# Redesigning an antibody against a DUF3850 protein

The target is a DUF3850 domain-containing protein from Enterococcus avium.

Target sequence: MIDMQQVPSIHKLKVKSDKFNLIKSGYLKFWITENRDNFNIKDLVCISEFTNGLETGRELQVQISYISRYAQRDNYIVFGFDICGFGD

Starting antibody Fv, numbered sequentially along each chain: VH: QVQLQESGPGLVKPSETLSLTCTVSGGSISNSDVFWGWIRQPPGKGLEWIGSILSNVYTNYNPSLKSRVTISVDTSKNQFSLKMNSMTAADTAVYYCARRQLLEQSPGTYSFNGYFDYWGQGTLVTVSS VL: QSALTQPPSVSGAPGQRVAISCTGSSANVSGGYYAHWYQQLPRTAPKLLIYGNDKRASGVPDRFSGSQSGTSASLVITGLQPEDEADYFCQSWDSSFNAVVFGTGTKVTVL

The predicted pose of the binder on its target:
């Protein structure tokens, strides 16, 4: 019964403070990106806040709950997510 | 070099709660690239993963133990802890803390199927009246 | 109760080759099945030997090697030495249970 499904992945994402705050507050629940990293449902995304090219030390953990290519340019996706944790 | 050291009682009475602490030195517990975990080994038997925590907040537990296990982090002390409720004789084991390094699949993308690169020395916990 | 299956024991004379298998009940060949291997000397903590199927951890001699094919991984020890007498465990991820899984363990005896 071992490994009958794809092993989930963890992706690293850097965002500026304005987007970080919107995600943390629950206002921004999706991200649009080029699908270079093969994002899948149940993957984690570790989001790090950056200001002026430097990490602030704030982090978010989100889990992908929805993926769509509808009406996107080739090789672009929208993924939706739920927050699963905050790190300082 | 990262070092891990378990601490806690070696004897627990049946039905009581085990509380163990792992102190991390030579690295930060807040490192978002690794899971901090607990594994146990009954005397003369194999290894059983108990659970782990990523970035101080994301916990993942062995389904067979999940109902009675809590893993937490104290960043001010650079420590993570295990609480396991309702201990029985079957829980007698050496308890290890360990760091699970993520396996990079491509730049910026890591597999959950990581490996334990640093282990504590282990602490024997005996459950007996 | 998931586990990776390993033979309970293997043995060899000094200088010989031994192989230890690690088999899952099923595998996703496209899903990134990776095996990691640990050596546990008597009364000590496990020590990482091989990660990502075939990469040696720092300080591990070349006589230890790993490979993977299908649902099985293999640890091979060539040039067997007396100090290689230990328990060996494989480890992977069980996606059905969203959990780390260890192998049943193999005792290597040097004759």
């Amino acid at each position: 019964m071992i490994d009958m499904q794809q092993v989930p992945s963890i992706h690293k994402l850097k965002v500026k403070s304005d987007k970080f705050n919107l995600i943390k507050s629950g206002y921004l629940k999706f991200w649009i990106t080029e699908n270079r990293d093969n994002f899948n449902i149940k993957d984690l995304v570790c989001i790090s806040e950056f200001t002026n090219g430097l990490e602030t030390g704030r982090e978010l953990q989100v889990q992908i709950s929805y993926i769509s290519r509808y009406a996107q340019r080739d090789n672009y996706i929208v993924f939706g997510f739920d927050i699963c944790g905050f790190g300082d | 070099q990262v070092q891990l050291q378990e601490s806690g009682p070696g004897l627990v009475k049946p039905s009581e709660t085990l509380s163990l602490t792992c102190t991390v030195s030579g690295g930060s517990i807040s490192n978002s690239d690794v899971f901090w975990g607990w594994i146990r080994q009954p005397p003369g038997k194999g290894l059983e993963w108990i659970g782990s925590i990523l970035s101080n907040v994301y916990t993942n537990y062995n389904p067979s133990l999940k109902s009675r296990v809590t893993i937490s982090v104290d960043t001010s002390k650079n420590q993570f802890s295990l609480k396991m409720n309702s201990m029985t004789a079957a829980d007698t084991a050496v308890y290890y803390c360990a760091r699970r390094q993520l396996l990079e699949q491509s730049p910026g993308t890591y597999s959950f199927n990581g490996y334990f690169d640093y282990w504590g020395q282990g602490t024997l916990v005996t459950v007996s009246s | 109760q998931s586990a990776l299956t390993q033979p309970p024991s293997v043995s060899g004379a000094p200088g010989q080759r031994v192989a230890i298998s690690c088999t899952g009940s099923s595998a996703n060949v496209s899903g990134g099945y990776y095996a990691h291997w640990y050596q546990q000397l008597p009364r000590t903590a496990p020590k990482l030997l091989i990660y990502g199927n075939d990469k040696r951890a720092s300080g591990v001699p070349d006589r230890f090697s790993g490979s993977q094919s299908g649902t099985s991984a293999s640890l091979v020890i060539t040039g067997l030495q007396p100090e290689d007498e230990a328990d060996y465990f494989c480890q992977s991820w069980d996606s059905s249970f969203n959990a780390v899984v260890f192998g049943t363990g193999t005792k290597v005896t040097v004759l």

Nothing here is measured in a lab: the structures are predicted, and each outcome reflects how a model rates the interface.

## Mutant 1: L:S95V

L:S95V, in CDR-L3, makes a better predicted binder. (L: and H: mark the antibody's light and heavy chains; target residues have no prefix.) The serine touches Q5 and hydrogen bonds to the backbone of Q5 and Q6. Valine gives up those bonds and lies against Q5, Q6 and V7, suggesting that nonpolar contact suits this loop. A few heavy-chain contacts fade, but the change enters the working design.

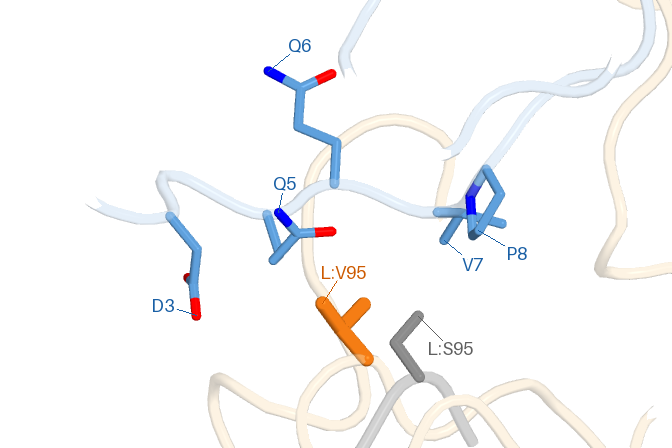
L:S95V, with the old side chain in gray, the new one in orange, and target residues including Q5, Q6 and V7 in blue. These views use one predicted model apiece and draw its polar contacts as dashes; a bond that most other predictions lack is treated as absent in the text.

## Mutant 2: H:Y58R

H:Y58R, in CDR-H2, brings a large predicted loss and is dropped. The tyrosine rests on L44 and C84, two hydrophobic residues in the target's strands. With arginine, the model cannot settle on a binding mode. A flexible, charged side chain is probably a poor substitute for a ring on this patch.

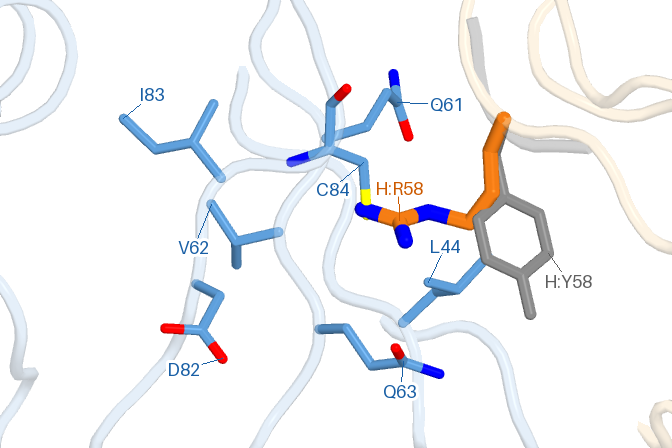
H:Y58R laid onto the earlier design's pose, near L44, Q61, Q63 and C84.

## Mutant 3: H:F35W + L:G31P + L:V95I

Combining H:F35W in CDR-H1, L:G31P in CDR-L1 and L:V95I in CDR-L3 ranks far worse, so none is kept. Beforehand, H:F35 touches I10, L:V95 covers Q5 through V7, and L:G31 has no stable partner. The mutant cannot be placed reliably. Larger side chains may crowd the interface, or proline may distort its loop, but these effects cannot be separated.

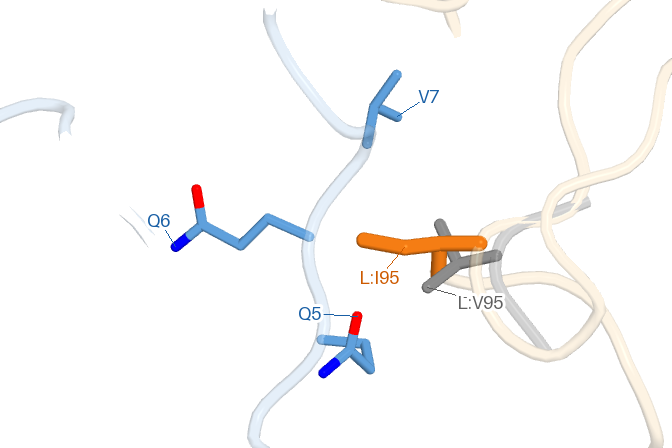
L:V95I superimposed on the earlier design's pose, beside Q5, Q6 and V7.

## Mutant 4: H:S32R + H:Y58K + H:N113V

H:S32R + H:Y58K + H:N113V, one change in each heavy-chain CDR, is expected to reduce affinity sharply and is discarded. In the working design, H:S32 hydrogen bonds to E59, H:Y58 covers L44 and C84, and H:N113 grazes V7. The new contacts are too uncertain to read. A positive charge at H:58 echoes mutant 2, although either companion could contribute.

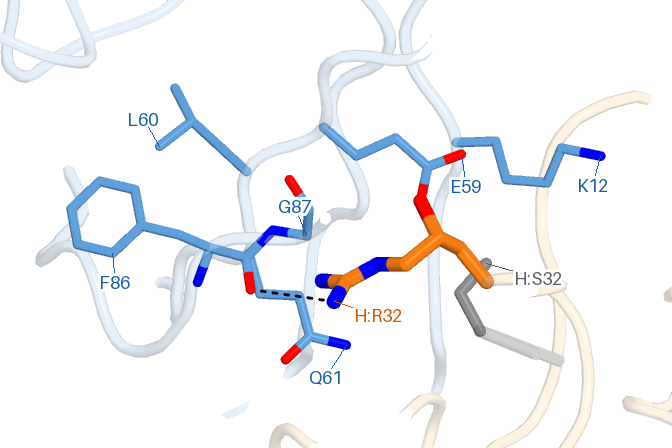
H:S32R with target residues including K12, E59 and Q61.

## Mutant 5: H:S106Q + H:G108T + H:T109L

Within CDR-H3, H:S106Q + H:G108T + H:T109L gives a poorer predicted binder, and the working design stands. H:Q106 brushes D37, where serine had no steady contact. H:T108 keeps glycine's backbone bond to K12, while adding packing there and a hydrogen bond to D37. H:L109 leans on H11 but cannot make threonine's hydrogen bond to it.

The bonds from H:S32 to E59 and H:Q105 to S9 also disappear, so the polar losses may outweigh the additions.

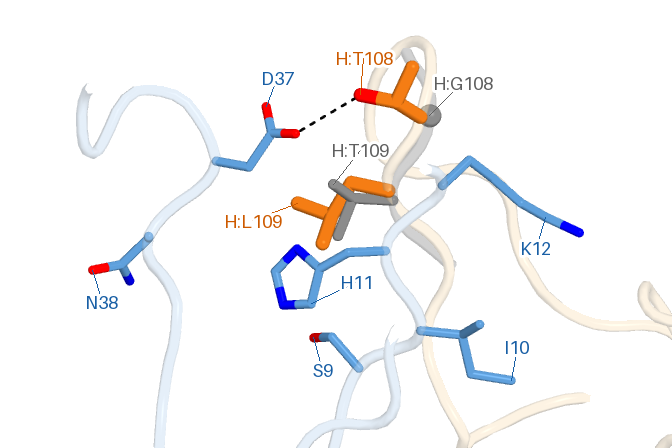
H:T109L + H:G108T near H11, K12 and D37.

## Mutant 6: H:V57G

The CDR-H2 change H:V57G ranks worse and is left behind. Valine sits against Q61, whereas the glycine mutant has no dependable placement. Removing the side chain plausibly costs both contact surface and loop stiffness.

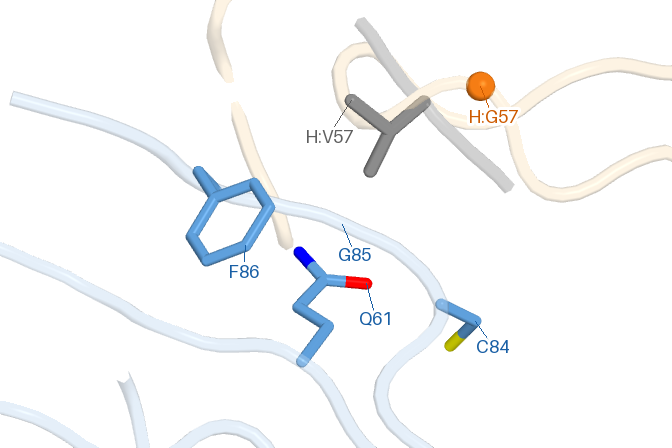
H:V57G beside Q61, C84, G85 and F86.

## Mutant 7: H:F112I

With H:F112I in CDR-H3, the antibody is a much poorer predicted binder, so phenylalanine stays. It makes a backbone hydrogen bond with P8 and nestles among P8, S9, I10 and L44. The isoleucine mutant yields no trustworthy complex. Hydrophobicity alone seems insufficient here, perhaps because a shorter, branched side chain cannot span the same surface as a flat ring.

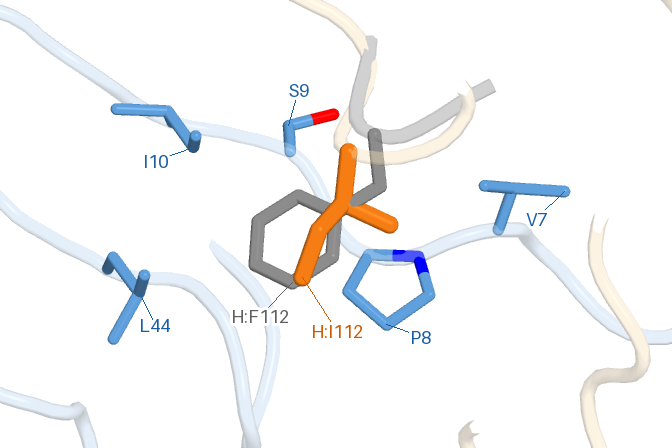
H:F112I among V7, P8, S9, I10 and L44.

## Mutant 8: H:S32N

H:S32N, in CDR-H1, leaves predicted binding about the same and is not adopted. Asparagine hydrogen bonds to E59 just as serine does, suggesting that either small, neutral donor will serve. Elsewhere, H:S55 lets go of Q61 and H:Y58 of C84, with no evident net cost.

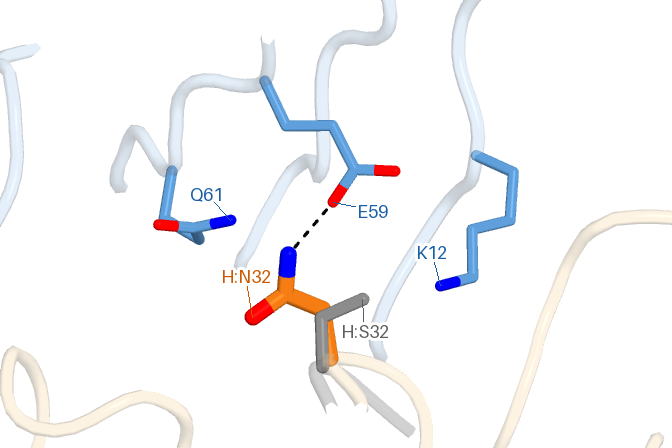
H:S32N with K12, E59 and Q61.

## Mutant 9: H:G108T

On its own, the CDR-H3 change H:G108T is a predicted gain and joins the working design. The backbone bond to K12 survives, and threonine adds what glycine cannot: side-chain packing against K12 and a hydrogen bond to D37. Meanwhile H:L54 replaces H:F35 against I10, H:T109 settles onto H11, and H:Y58 leaves C84.

The loss in mutant 5 therefore probably comes from one or both of the other changes, or from the combination. A useful change can hide inside an unfavorable group.

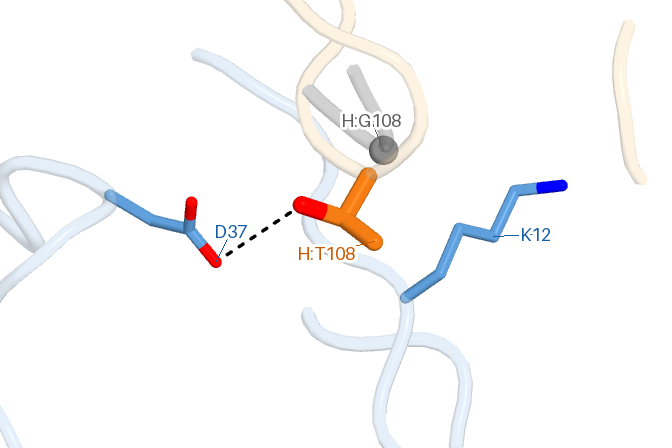
H:G108T beside K12 and D37.

## Mutant 10: H:S30K + H:S55Y + L:G32R

Together, H:S30K in CDR-H1, H:S55Y in CDR-H2 and L:G32R in CDR-L1 are expected to enhance affinity, and all are carried forward. Where H:S55 only skims Q61, the longer tyrosine reaches E59 with a hydrogen bond. H:K30 makes a new, glancing contact with the oppositely charged D88, while L:32 has no stable partner before or after. The tyrosine offers the most visible explanation, but this mutant does not isolate it.

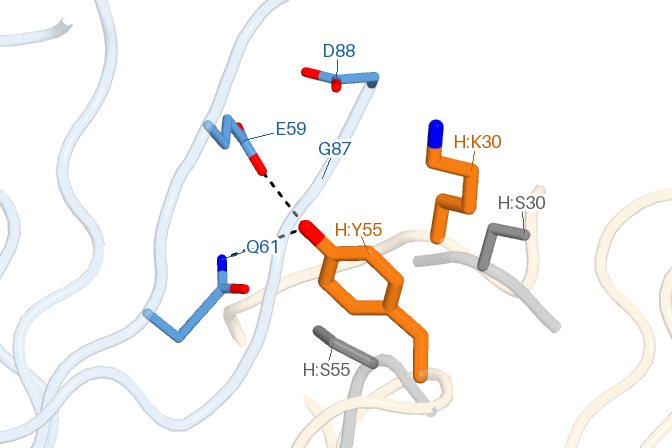
H:S55Y + H:S30K near E59, Q61, G87 and D88.

## Mutant 11: H:N56M

H:N56M, in CDR-H2, ranks better and becomes part of the working design. Asparagine makes no lasting contact, but methionine stretches across E59, Q61, G85, F86 and G87. Its long, flexible, nonpolar side chain likely molds to this strand surface, where the target's glycines leave room for a close approach.

Around it, H:S32 bonds to E59 and H:Y55 picks up G87, while H:V57 loses touch with Q61 and G85.

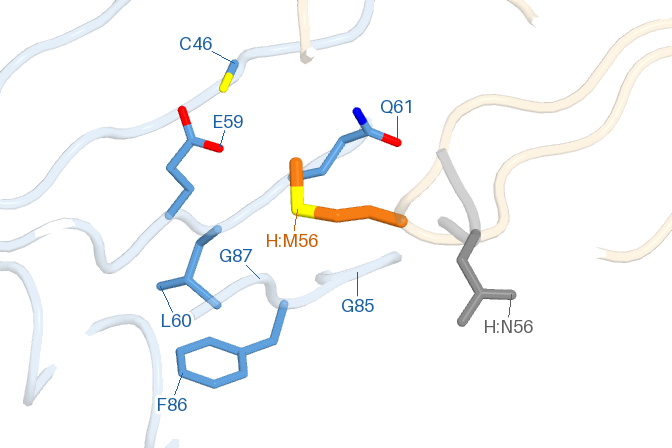
H:N56M with E59, Q61 and G85 through G87.

## Mutant 12: H:Y58F

Predicted affinity is essentially unchanged by H:Y58F in CDR-H2, so the tyrosine remains. Both rings rest on L44. The hydroxyl appears dispensable, which fits the idea that the arginine in mutant 2 lacks the nonpolar face this spot favors.

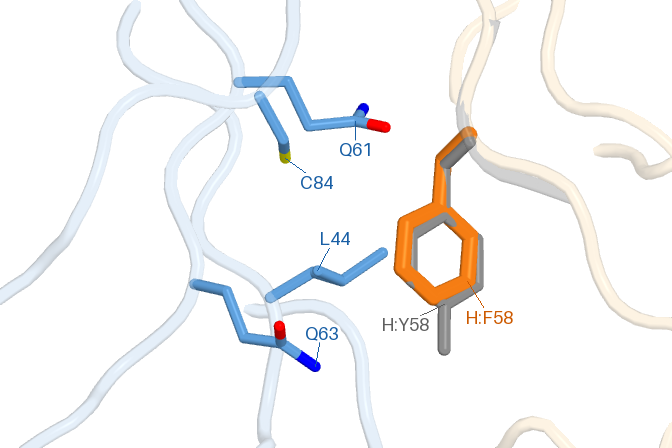
H:Y58F beside L44, Q61, Q63 and C84.

## Mutant 13: H:S32D + H:M56L + H:N113D

H:S32D + H:M56L + H:N113D, spread across the heavy-chain CDRs, is a predicted loss and is set aside. H:D32 touches C46, but replaces serine's bond to E59 with a negative charge close to that glutamate. H:L56 retains only Q61 and F86 from methionine's footprint, and H:113 grazes V7 either way.

Elsewhere, contacts form with I10 and Q61 and lapse with G87 and Q6. Charge repulsion and reduced coverage are both plausible causes, though neither is tested alone.

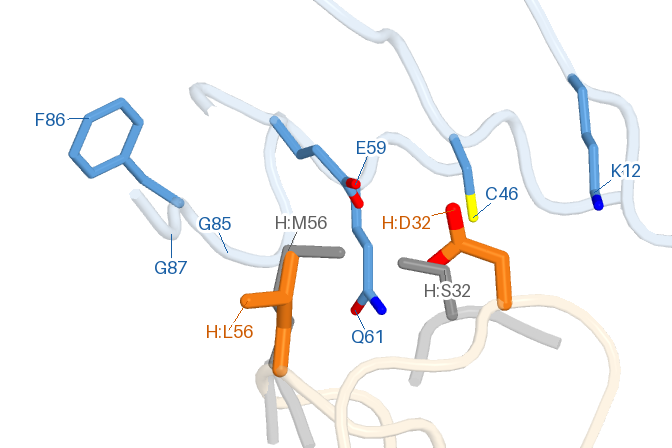
H:M56L + H:S32D near C46, E59, Q61 and F86.

## Mutant 14: H:F112G

In CDR-H3, H:F112G is expected to reduce affinity greatly and is rejected. Glycine could in principle keep the backbone bond to P8, but it has no side chain to fill the space among P8, S9, I10 and L44, and the model finds no convincing arrangement. As with isoleucine, the result points to the ring as an anchor.

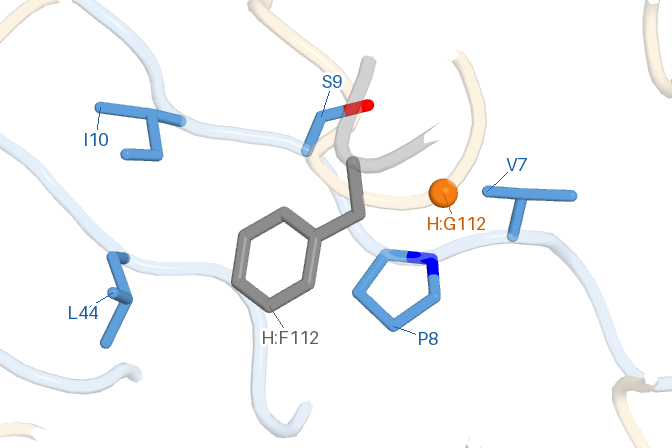
H:F112G overlaid on the earlier design's pose, with P8, S9, I10 and L44.

## Mutant 15: H:M56L + H:F112W + L:W93Y

H:M56L in CDR-H2, H:F112W in CDR-H3 and L:W93Y in CDR-L3 make a far poorer predicted binder, and none is retained. H:W112 keeps phenylalanine's partners, and L:Y93 meets V7 and P8 as tryptophan does. H:L56 reaches only Q61 and G85, while H:Y55 loses G87 and H:L54 gains Q61.

These modest shifts do not explain so large a drop. The exchanged rings may fit less well despite touching the same residues.

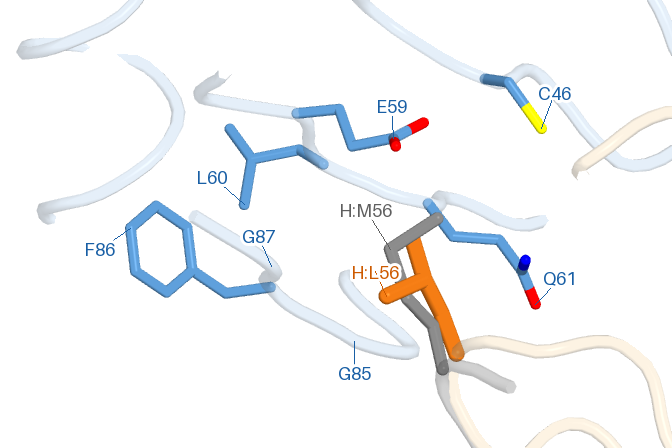
H:M56L with target residues including E59, Q61, G85 and G87.

## Mutant 16: H:Y55F

H:Y55F, in CDR-H2, ranks worse, and the working design keeps tyrosine. Without the hydroxyl, the bond to E59 is gone, and the ring trades G87 for L44 and Q61. Neighboring H:M56 also loses E59, Q61 and G85. The hydroxyl may hold the ring where it leaves room for methionine. The same substitution is neutral at H:58, where tyrosine makes no hydrogen bond to the target.

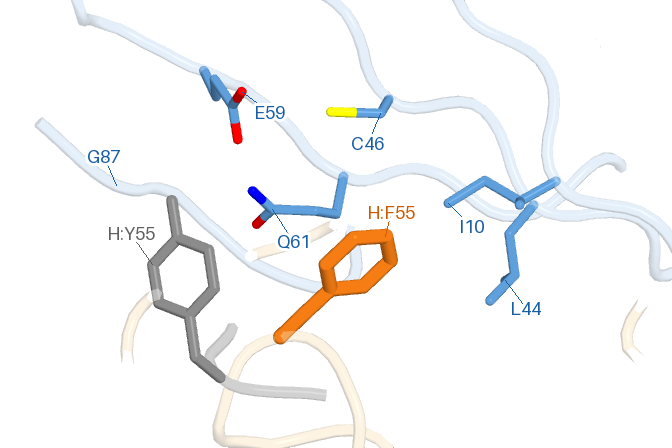
H:Y55F among L44, E59, Q61 and G87.

## Mutant 17: H:Y58S

The CDR-H2 change H:Y58S is expected to reduce affinity and is not kept. Serine forms a hydrogen bond to Q61 but gives up the ring's contact with L44, and H:Y55 slips off G87. The new polar bond apparently does not repay the lost hydrophobic packing.

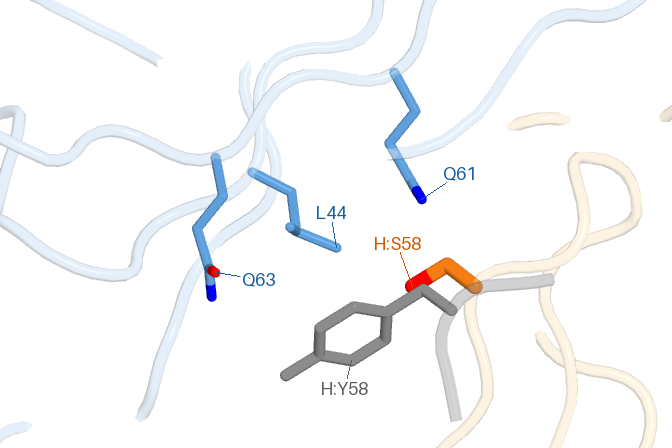
H:Y58S beside L44, Q61 and Q63.

## Mutant 18: L:R32H

L:R32H, in CDR-L1, ranks about level with the working design, which keeps arginine. Histidine lies against Q6, whereas arginine has no consistent partner. An extra contact with this target loop seems to add little.

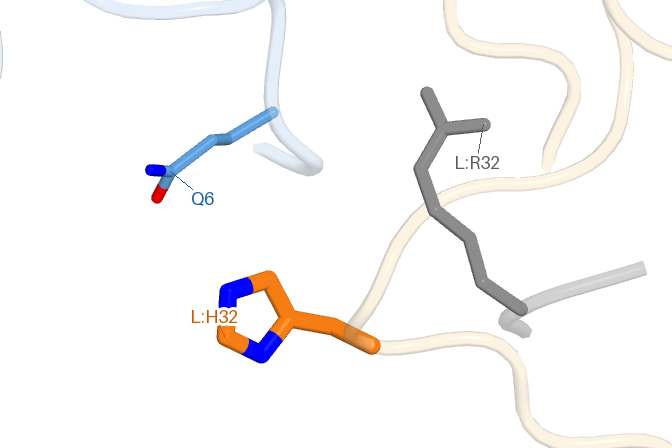
L:R32H near Q6, with the old binder laid onto the new pose.

## The final design

The best design overall is mutant 11, which carries H:S30K + H:S55Y + H:N56M + H:G108T + L:G32R + L:S95V. It is a far better predicted binder than the starting antibody, and its interface is modelled with confidence.

Final sequence: VH: QVQLQESGPGLVKPSETLSLTCTVSGGSIKNSDVFWGWIRQPPGKGLEWIGSILYMVYTNYNPSLKSRVTISVDTSKNQFSLKMNSMTAADTAVYYCARRQLLEQSPTTYSFNGYFDYWGQGTLVTVSS VL: QSALTQPPSVSGAPGQRVAISCTGSSANVSGRYYAHWYQQLPRTAPKLLIYGNDKRASGVPDRFSGSQSGTSASLVITGLQPEDEADYFCQSWDVSFNAVVFGTGTKVTVL

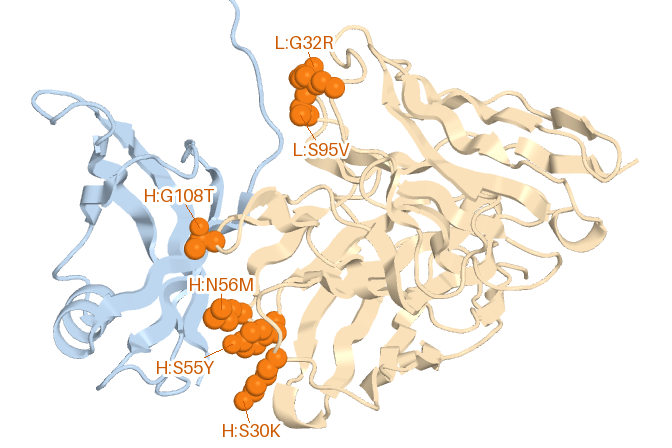
The final complex, with the target in pale blue, the antibody in pale orange, and side chains that differ from the start as orange spheres.

## What this target wants from a binder

The predictions favor a CDR-H3 that pairs backbone to backbone with the target, joining H:T108 to K12, H:Y110 to I10 and H:F112 to P8. Phenylalanine is preferred at H:112, and threonine at H:108 adds a bond to D37. In the final model, H:T109 bonds to H11 and D37, H:D33 forms a salt bridge with K12, and H:L54 and H:L102 cover I10, though none of these is tested alone.

In CDR-H2, the predictions favor tyrosine at H:55 to reach E59, methionine at H:56 to spread over Q61 and G85 through G87, and either tyrosine or phenylalanine at H:58 to cover L44. Nearby, serine or asparagine suits H:32. On the light chain, the preferred design sets the nonpolar surfaces of L:V95 and L:W93 against Q5 through P8.

The clearest things to avoid, by these predictions, are removing the ring at H:112 or H:58, removing the hydroxyl at H:55, and placing glycine at H:57. Charged residues at H:32, leucine at H:56 or H:109, and tryptophan at H:112 are also suspect, but they appear only alongside other changes.